Side-chain swaps in a nanobody against an Lrp/AsnC family regulator

The target, an Lrp/AsnC family transcriptional regulator from Chloroflexota (possibly a single domain of it): MINAYLLIDAEPARLQDLVEELADMKLDHTVVKSVHAVAGQFNLIAYVEAPSVPELGECVTQGIAEAVGIRRIETNIVIW

The starting nanobody: QVQLVETGGGLVQAGGSLRLSCAASGNIFGISEMGWYRQAPGKQRELVAAINSKGSTAYADSVQGRFTISRDNAKNAVYLQMNSLTPEDTAVYFCNAKERVVGGYIDRPDYWGQGTQVTVSS

In silico complex, binder last:
């Protein structure tokens, strides 16, 4: 299993809804463990767990990135 | 380059309806989300409604239940049906398109139309 932080720049008006939508998102083989709205250059951070890098990539591109209002996602894989 | 052209704005009495249209042209292959924003004088531009390529929608709380966004993928156009209009809906309405997010590091600008005025009189 691998873990990653997704640093998300999202439409500000969507933040409250996106926190709930992303936290409840049903993804194949990937679990969204937490989602928070944050202050800074990014405005959402999601913590996710996946079986592999390819499955994490599928979660990002076909799942999370398709939520309405997502502008940018940076994926930081936990290495330690 | 993507060009967006809005039509359908105008003057309407409170309680009335308008339908806005936005047609996209140019290099439209990479467009994933389209929507409408509005800006009243002295206020910040705000999201009104958006729709992705799979048909999922989002609405501002202030328009939920009164406005409906729809998309015609064959024409690369989006529409905003605005019912039960109030003077608070008076604004310039802008069509917006966002490029597909790829890998989380593509920094491509949004595309915007020139805007269409909607004025709701009491």

The site comprises the target's Glu11, helical Ala13 and Arg14, and a stretch running from a helix (Ala65, Glu66) through a loop (Ala67 to Ile70) into a strand (Arg71 to Thr75). Initially, the binder's framework Tyr37 and Leu47 meet Glu11 and Arg14, CDR1 and CDR2 gather around Val68, and Val101 of CDR3 rests on Ala65. Numbering is sequential along each chain, with no antibody scheme.

All structures and binding effects are computed estimates that await experimental testing. Each round modifies the baseline, the best design so far; swapped residues are the binder's, and their contact partners the target's.

1. The swaps p.Asn52Trp and p.Ser56Trp alter CDR2, where Asn52 hydrogen-bonds to the Glu66 backbone and lies against Val68, which Ser56 grazes. The variant scores below the baseline. It cannot be placed reliably; two indole rings may crowd the target's loop.

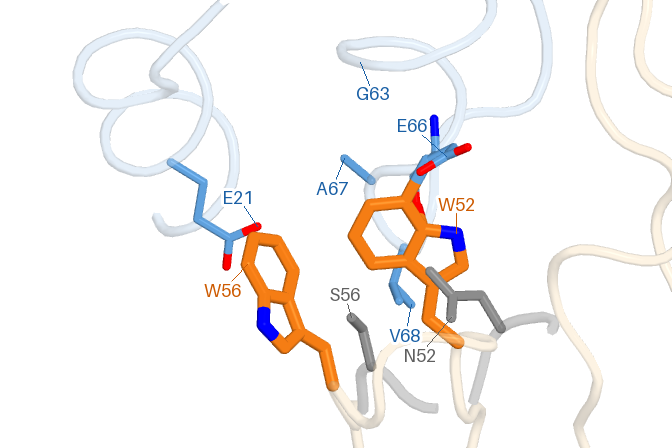
Swaps p.Asn52Trp and p.Ser56Trp near Glu66, Ala67 and Val68, with old side chains gray, new ones orange and target residues blue. Here and below, any dashes link polar atoms that lie close in one sampled model; the text follows the consensus of the predictions, so the two can differ.

2. In CDR3, p.Arg100Leu replaces a residue with no stable partner, and p.Gly103Asp one that brushes Thr61 and Ile73. The predicted effect is positive, and the pair enters the baseline. Leu100 lies against Ile70 and Arg71. Asp103 pairs backbone to backbone with Ile73, touches Glu74, and hydrogen-bonds to Thr75 and its backbone. The binder's Val101 gains a backbone bond with Arg71, suggesting that CDR3 now runs along the target's strand, although the two swaps' shares are unresolved.

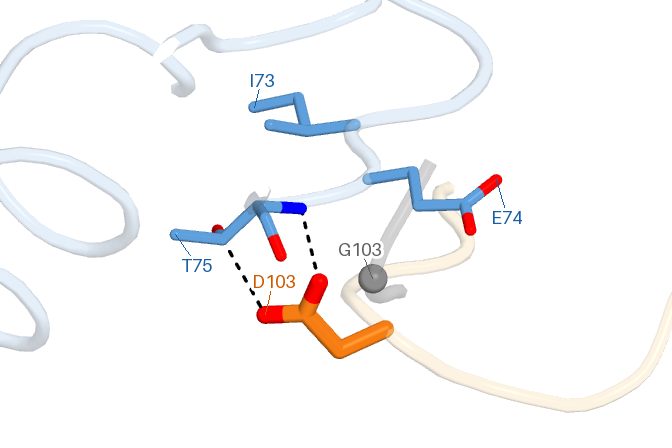
Swap p.Gly103Asp beside Ile73, Glu74 and Thr75, with the old binder overlaid on the new pose.

3. Next come p.Ala50Tyr, at a CDR2 residue skimming Val68, and p.Val101Trp, where valine bonds to the Arg71 and Ile73 backbones and leans on Arg72. This variant is much less likely to bind, by the model. No dependable pose emerges, perhaps because one or both rings are too bulky.

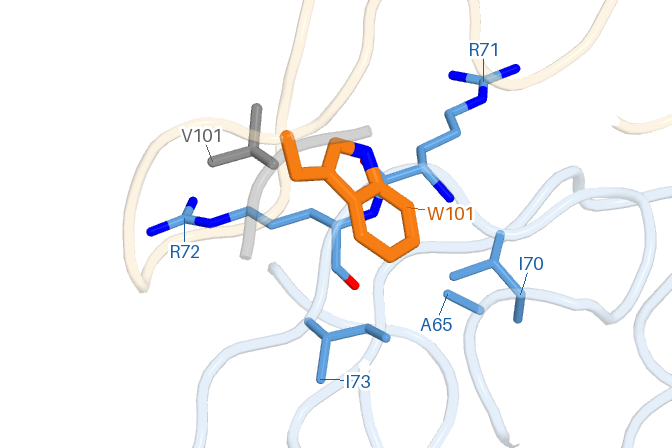
Swap p.Val101Trp near Arg71, Arg72 and Ile73, with the variant overlaid on the earlier pose.

4. The swap p.Thr57Lys changes a CDR2 residue at the fringe of Val68, while p.Leu100Tyr replaces the leucine against Ile70 and Arg71. Together they are expected to reduce affinity. The placement is uncertain; tyrosine may fit the leucine's niche poorly, but the lysine could also be responsible.

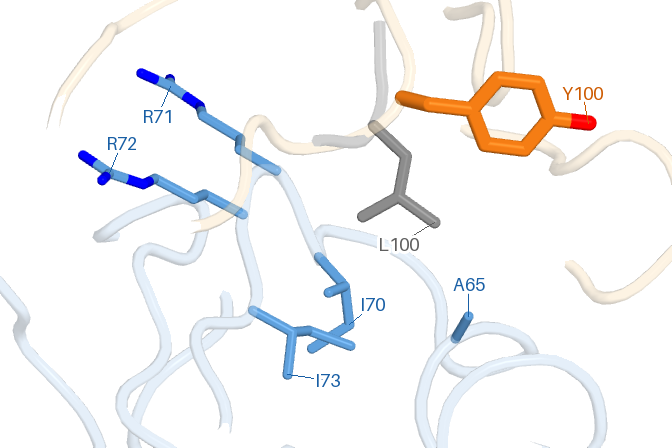
Swap p.Leu100Tyr near Ala65, Ile70 and Arg71, with the variant overlaid on the earlier pose.

5. Glu33 of CDR1, which contacts Val68 and hydrogen-bonds to the Gly69 backbone, undergoes p.Glu33Ile. The predicted effect is strongly negative, and the complex has no clear arrangement. Isoleucine's side chain cannot accept a hydrogen bond, so an anchor on the loop is probably lost.

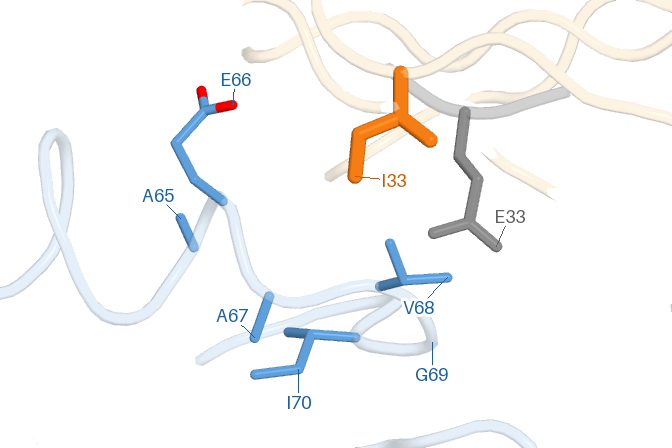
Swap p.Glu33Ile beside Val68 and Gly69.

6. With p.Asp103Lys, the charge is reversed at the residue bonded to Ile73 and Thr75. The design scores below the baseline and lacks a trustworthy pose. Lysine might seem suited to nearby Glu74, but it presumably cannot replace aspartate as a hydrogen-bond acceptor at Thr75.

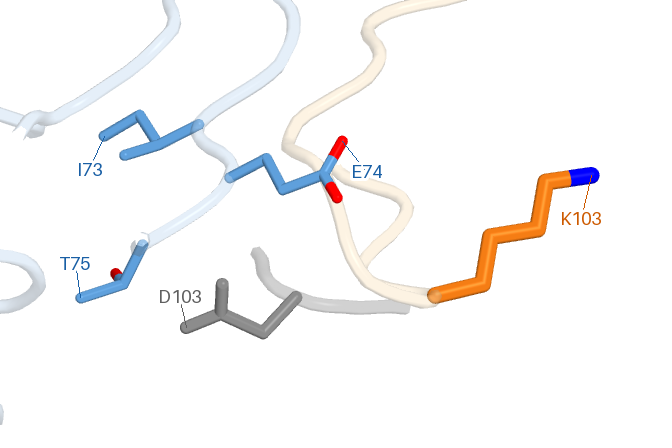
Swap p.Asp103Lys near Ile73, Glu74 and Thr75, with the variant overlaid on the earlier pose.

7. This round combines p.Ala58Asp, where CDR2 meets Arg14 and Val68, with p.Leu100Thr, at the contact with Ile70 and Arg71. The pair is expected to reduce affinity sharply. The binding geometry is unresolved. A carboxylate against Val68 could be costly, as could the smaller nonpolar surface of threonine.

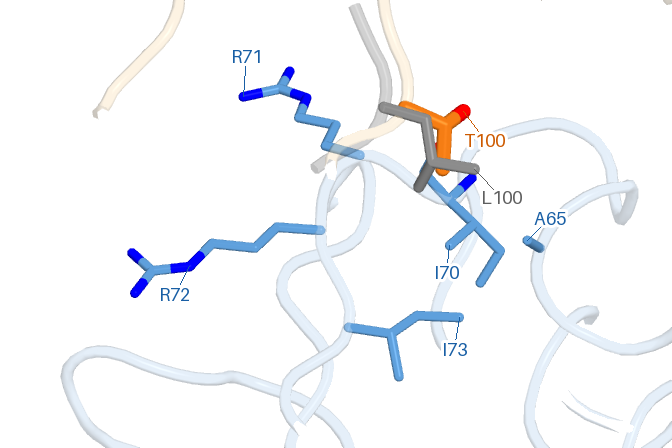
Swap p.Leu100Thr near Ala65, Ile70 and Arg71.

8. The swap p.Ile106Gly removes a CDR3 side chain that has no lasting target contact. The variant scores above the baseline and replaces it. Gly106 hydrogen-bonds to Arg72 through its backbone, plausibly because glycine allows conformations that a branched residue resists. The gain comes despite the binder's Asp103 now lying near the similarly charged Glu74.

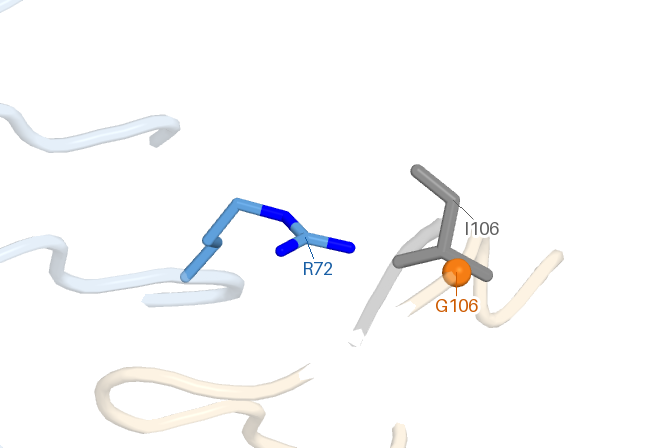
Swap p.Ile106Gly beside Arg72.

9. In p.Asp103Ser, a small neutral residue replaces the aspartate that bonds to Ile73 and Thr75 and sits near Glu74. By the model, binding becomes far less likely. Ser103 retains only the Ile73 backbone pairing, and the binder's Leu47 and Lys98 lose contacts elsewhere. The Thr75 bonds apparently matter more than relief of charge repulsion.

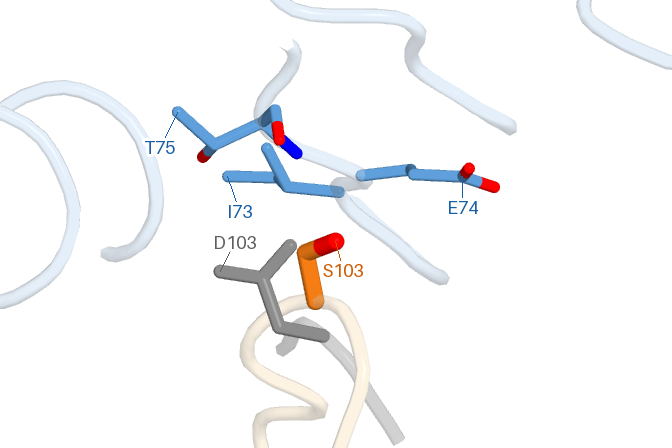
Swap p.Asp103Ser beside Ile73, Glu74 and Thr75.

10. Lys98 of CDR3 forms a salt bridge with Glu11 but also presses against positively charged Arg71; p.Lys98Ala shortens it. The swap is expected to enhance affinity and is carried forward. Ala98 still touches Arg71, which now forms a salt bridge with the binder's Glu33. Removing the repulsion seems worth more than the Glu11 bridge.

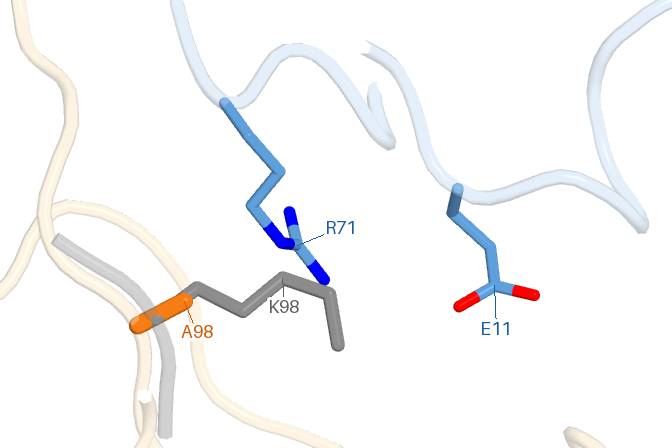
Swap p.Lys98Ala near Glu11 and Arg71.

11. The swaps p.Ala50Leu and p.Ser56Pro affect residues that only graze Val68 and, for Ser56, Glu66. The predicted effect is neutral, so the baseline stands. Leu50 reaches Glu11 and Val68, while Pro56 stays peripheral. The binder's Leu47 trades Arg14 for Glu11, so packing may simply be redistributed.

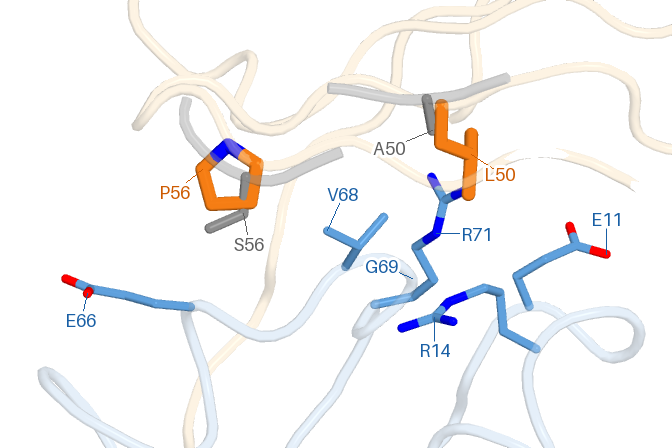
Swaps p.Ala50Leu and p.Ser56Pro near Glu11, Arg14, Glu66 and Val68.

12. The swap p.Asp103Gly restores the starting residue where aspartate engages Ile73 and Thr75. Its predicted effect is negative. The Ile73 backbone pairing survives but the Thr75 contacts vanish, supporting a role for the carboxylate itself. The contacts do not clearly explain why serine fares worse than glycine.

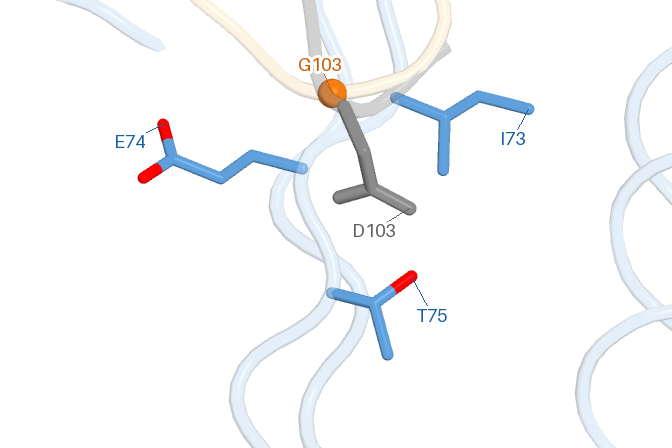
Swap p.Asp103Gly beside Ile73, Glu74 and Thr75.

13. Here p.Leu100Met changes the residue nestled among Ala65, Ile70 and Arg71, and p.Gly104Ala one whose backbone bonds to Arg72. The combination scores below the baseline. Both new residues keep those partners, leaving the cause unclear; methionine's flexibility or alanine's narrower backbone range could contribute.

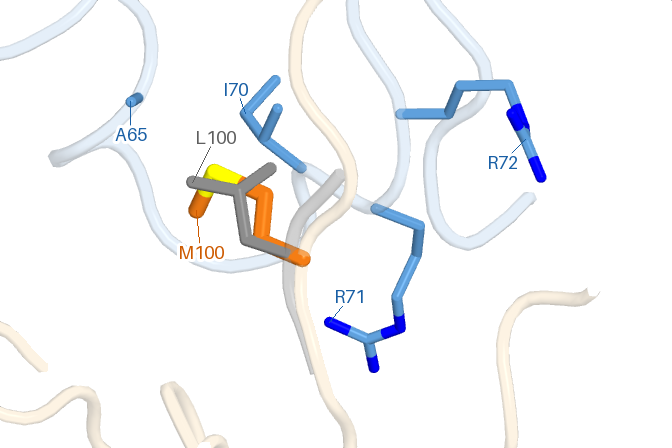
Swap p.Leu100Met among Ala65, Ile70, Arg71 and Arg72.

14. The swap p.Asn52Lys, at the hydrogen bond to the Glu66 backbone, accompanies p.Asp110Trp, at a CDR3 residue brushing Arg71. The model rates this design less likely to bind. Lys52 bonds instead to the Ala65 backbone and extends along Glu66 to Val68, while Trp110 lies against Arg71. The added contact may not compensate for losing the original bond or an acid near Arg71.

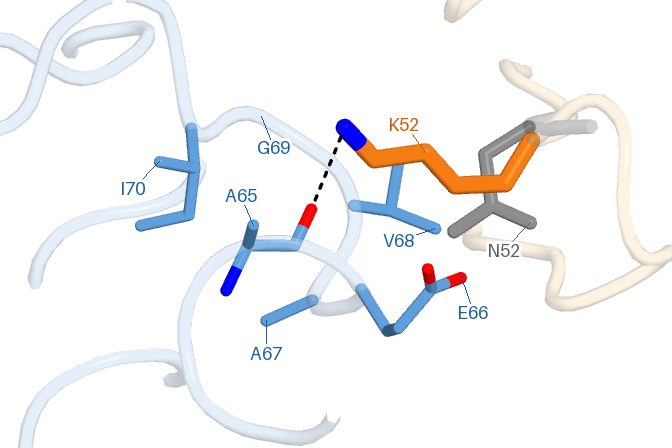
Swap p.Asn52Lys beside the stretch from Ala65 to Ile70.

15. Two side chains grow: p.Ala58Ile against Arg14 and Val68, and p.Asn96Gln at the margin of Arg71. The predicted effect is negative. Neither residue changes partners, so the contacts offer no explanation, though space at position 58 may be limited.

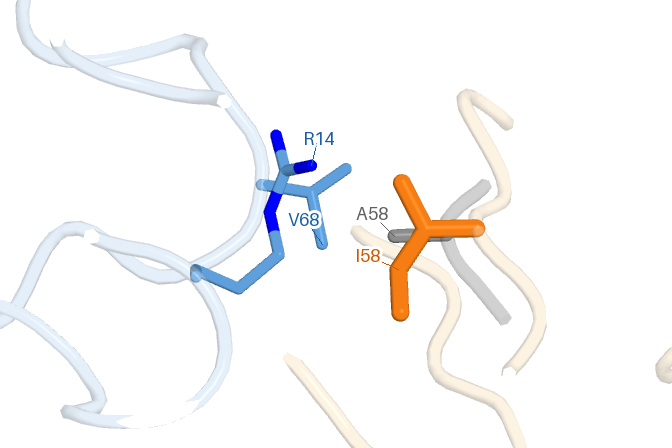
Swap p.Ala58Ile beside Arg14 and Val68.

16. In CDR2, p.Lys54Tyr replaces a lysine salt-bridged to Glu66, and p.Ser56Arg a serine skimming Glu66 and Val68. The pair scores above the baseline and is adopted. Tyr54 rests on Glu66, while Arg56 both lies against it and takes over the salt bridge. Keeping the charge pair while enclosing the glutamate more fully may explain the gain.

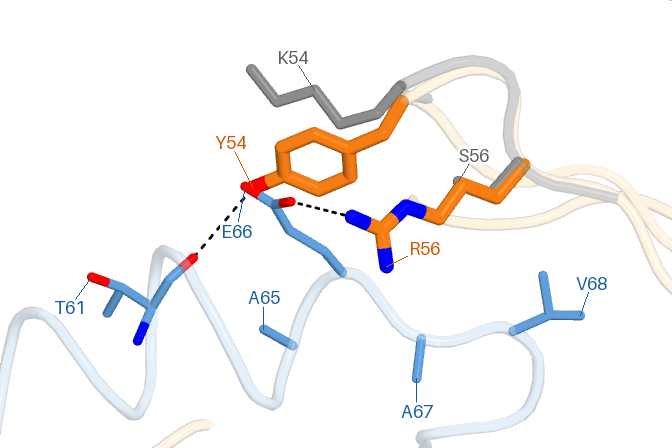
Swaps p.Lys54Tyr and p.Ser56Arg near Ala65, Glu66 and Val68.

17. The swap p.Ser32Asn enlarges a CDR1 residue without a steady partner. Expected affinity is essentially unchanged, and serine stays. Asn32 just reaches Ala65 and Ile70, probably too lightly to matter.

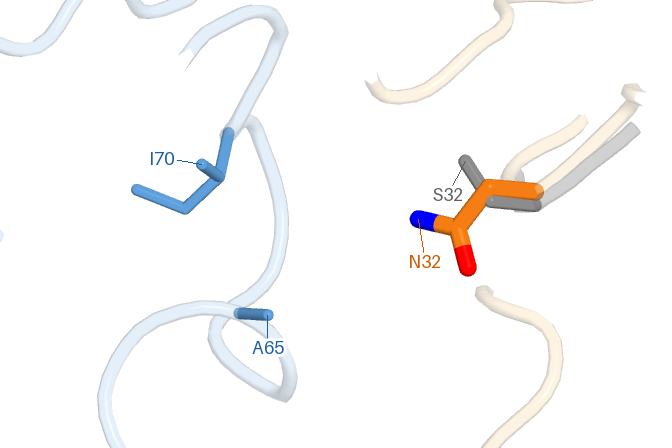
Swap p.Ser32Asn near Ala65 and Ile70.

18. The swap p.Tyr54Lys returns lysine to the position against Glu66, and p.Tyr105Pro alters a CDR3 residue with no consistent contact. The variant scores level with the baseline, which is retained. Lys54 still contacts Glu66, and Pro105 grazes Arg72. The ring at 54 therefore looks dispensable when Arg56 is present, unless proline masks its loss.

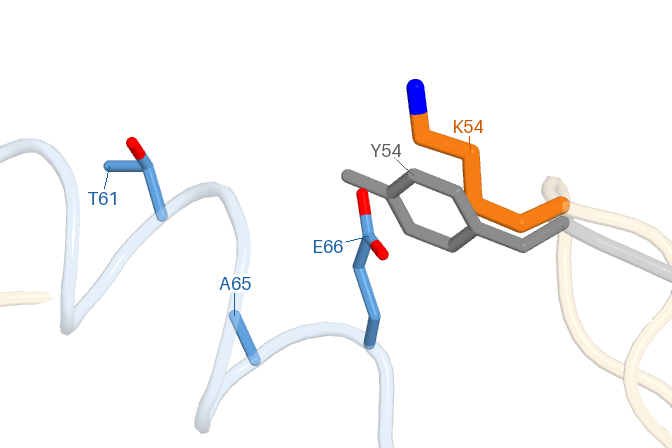
Swap p.Tyr54Lys near Thr61, Ala65 and Glu66.

19. With p.Val101Asp, an acid replaces the valine that pairs with the Arg71 and Ile73 backbones and leans on Arg72. No appreciable effect is predicted, and valine is kept. Asp101 preserves those contacts and adds a salt bridge to Arg72, but the binder's Gly104 and Gly106 lose their bonds to that arginine. The exchanges plausibly cancel.

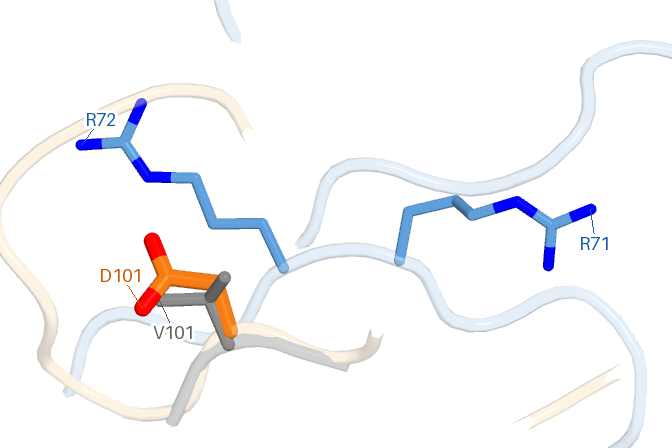
Swap p.Val101Asp beside Arg71 and Arg72.

The best design is the baseline from round 16, which scores far above the start and has a confidently modelled interface. It carries p.Lys54Tyr, p.Ser56Arg, p.Lys98Ala, p.Arg100Leu, p.Gly103Asp and p.Ile106Gly.

Final sequence: QVQLVETGGGLVQAGGSLRLSCAASGNIFGISEMGWYRQAPGKQRELVAAINSYGRTAYADSVQGRFTISRDNAKNAVYLQMNSLTPEDTAVYFCNAAELVVDGYGDRPDYWGQGTQVTVSS

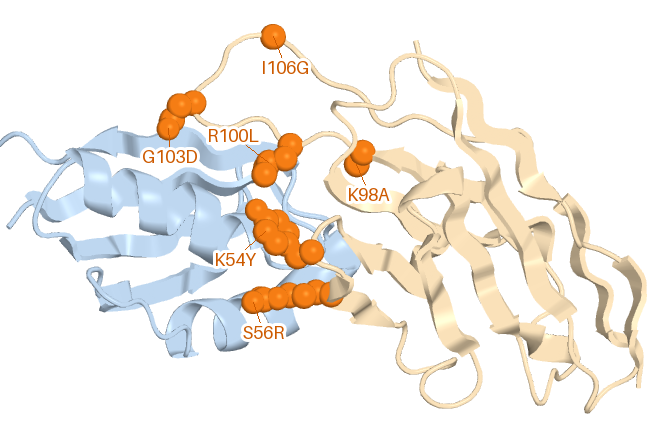
The final complex, with the target pale blue, the binder pale orange and side chains that differ from the start as orange spheres.

The predictions favor a binder whose CDR3 pairs with the target's strand through the backbones of residues 101 and 103. Position 103 needs aspartate, among the residues tried, to hold Thr75. Leucine at 100 suits Ala65, Ile70 and Arg71, although its alternatives are tested only in pairs. Position 101 accepts valine or aspartate, and glycines at 104 and 106 offer their backbones to Arg72. Around Arg71, the model prefers a small neutral residue at 98, with the binder's Glu33 and Asp110 supplying salt bridges; Glu33 also anchors the Gly69 backbone.

On the CDR2 side, the favored arrangement has Asn52 bonded to the Glu66 backbone, Arg56 paired with its charge, tyrosine or lysine at 54, and a compact Ala58 against Arg14 and Val68. Framework Tyr37 and Leu47, never swapped, cover Glu11, Ala13 and Arg14. The predictions argue against losing the carboxylates at 33 and 103 or placing lysine at 98 beside Arg71. Less firmly, because the evidence comes from paired swaps, they also disfavor large aromatic rings at 50, 52, 56, 100 and 101.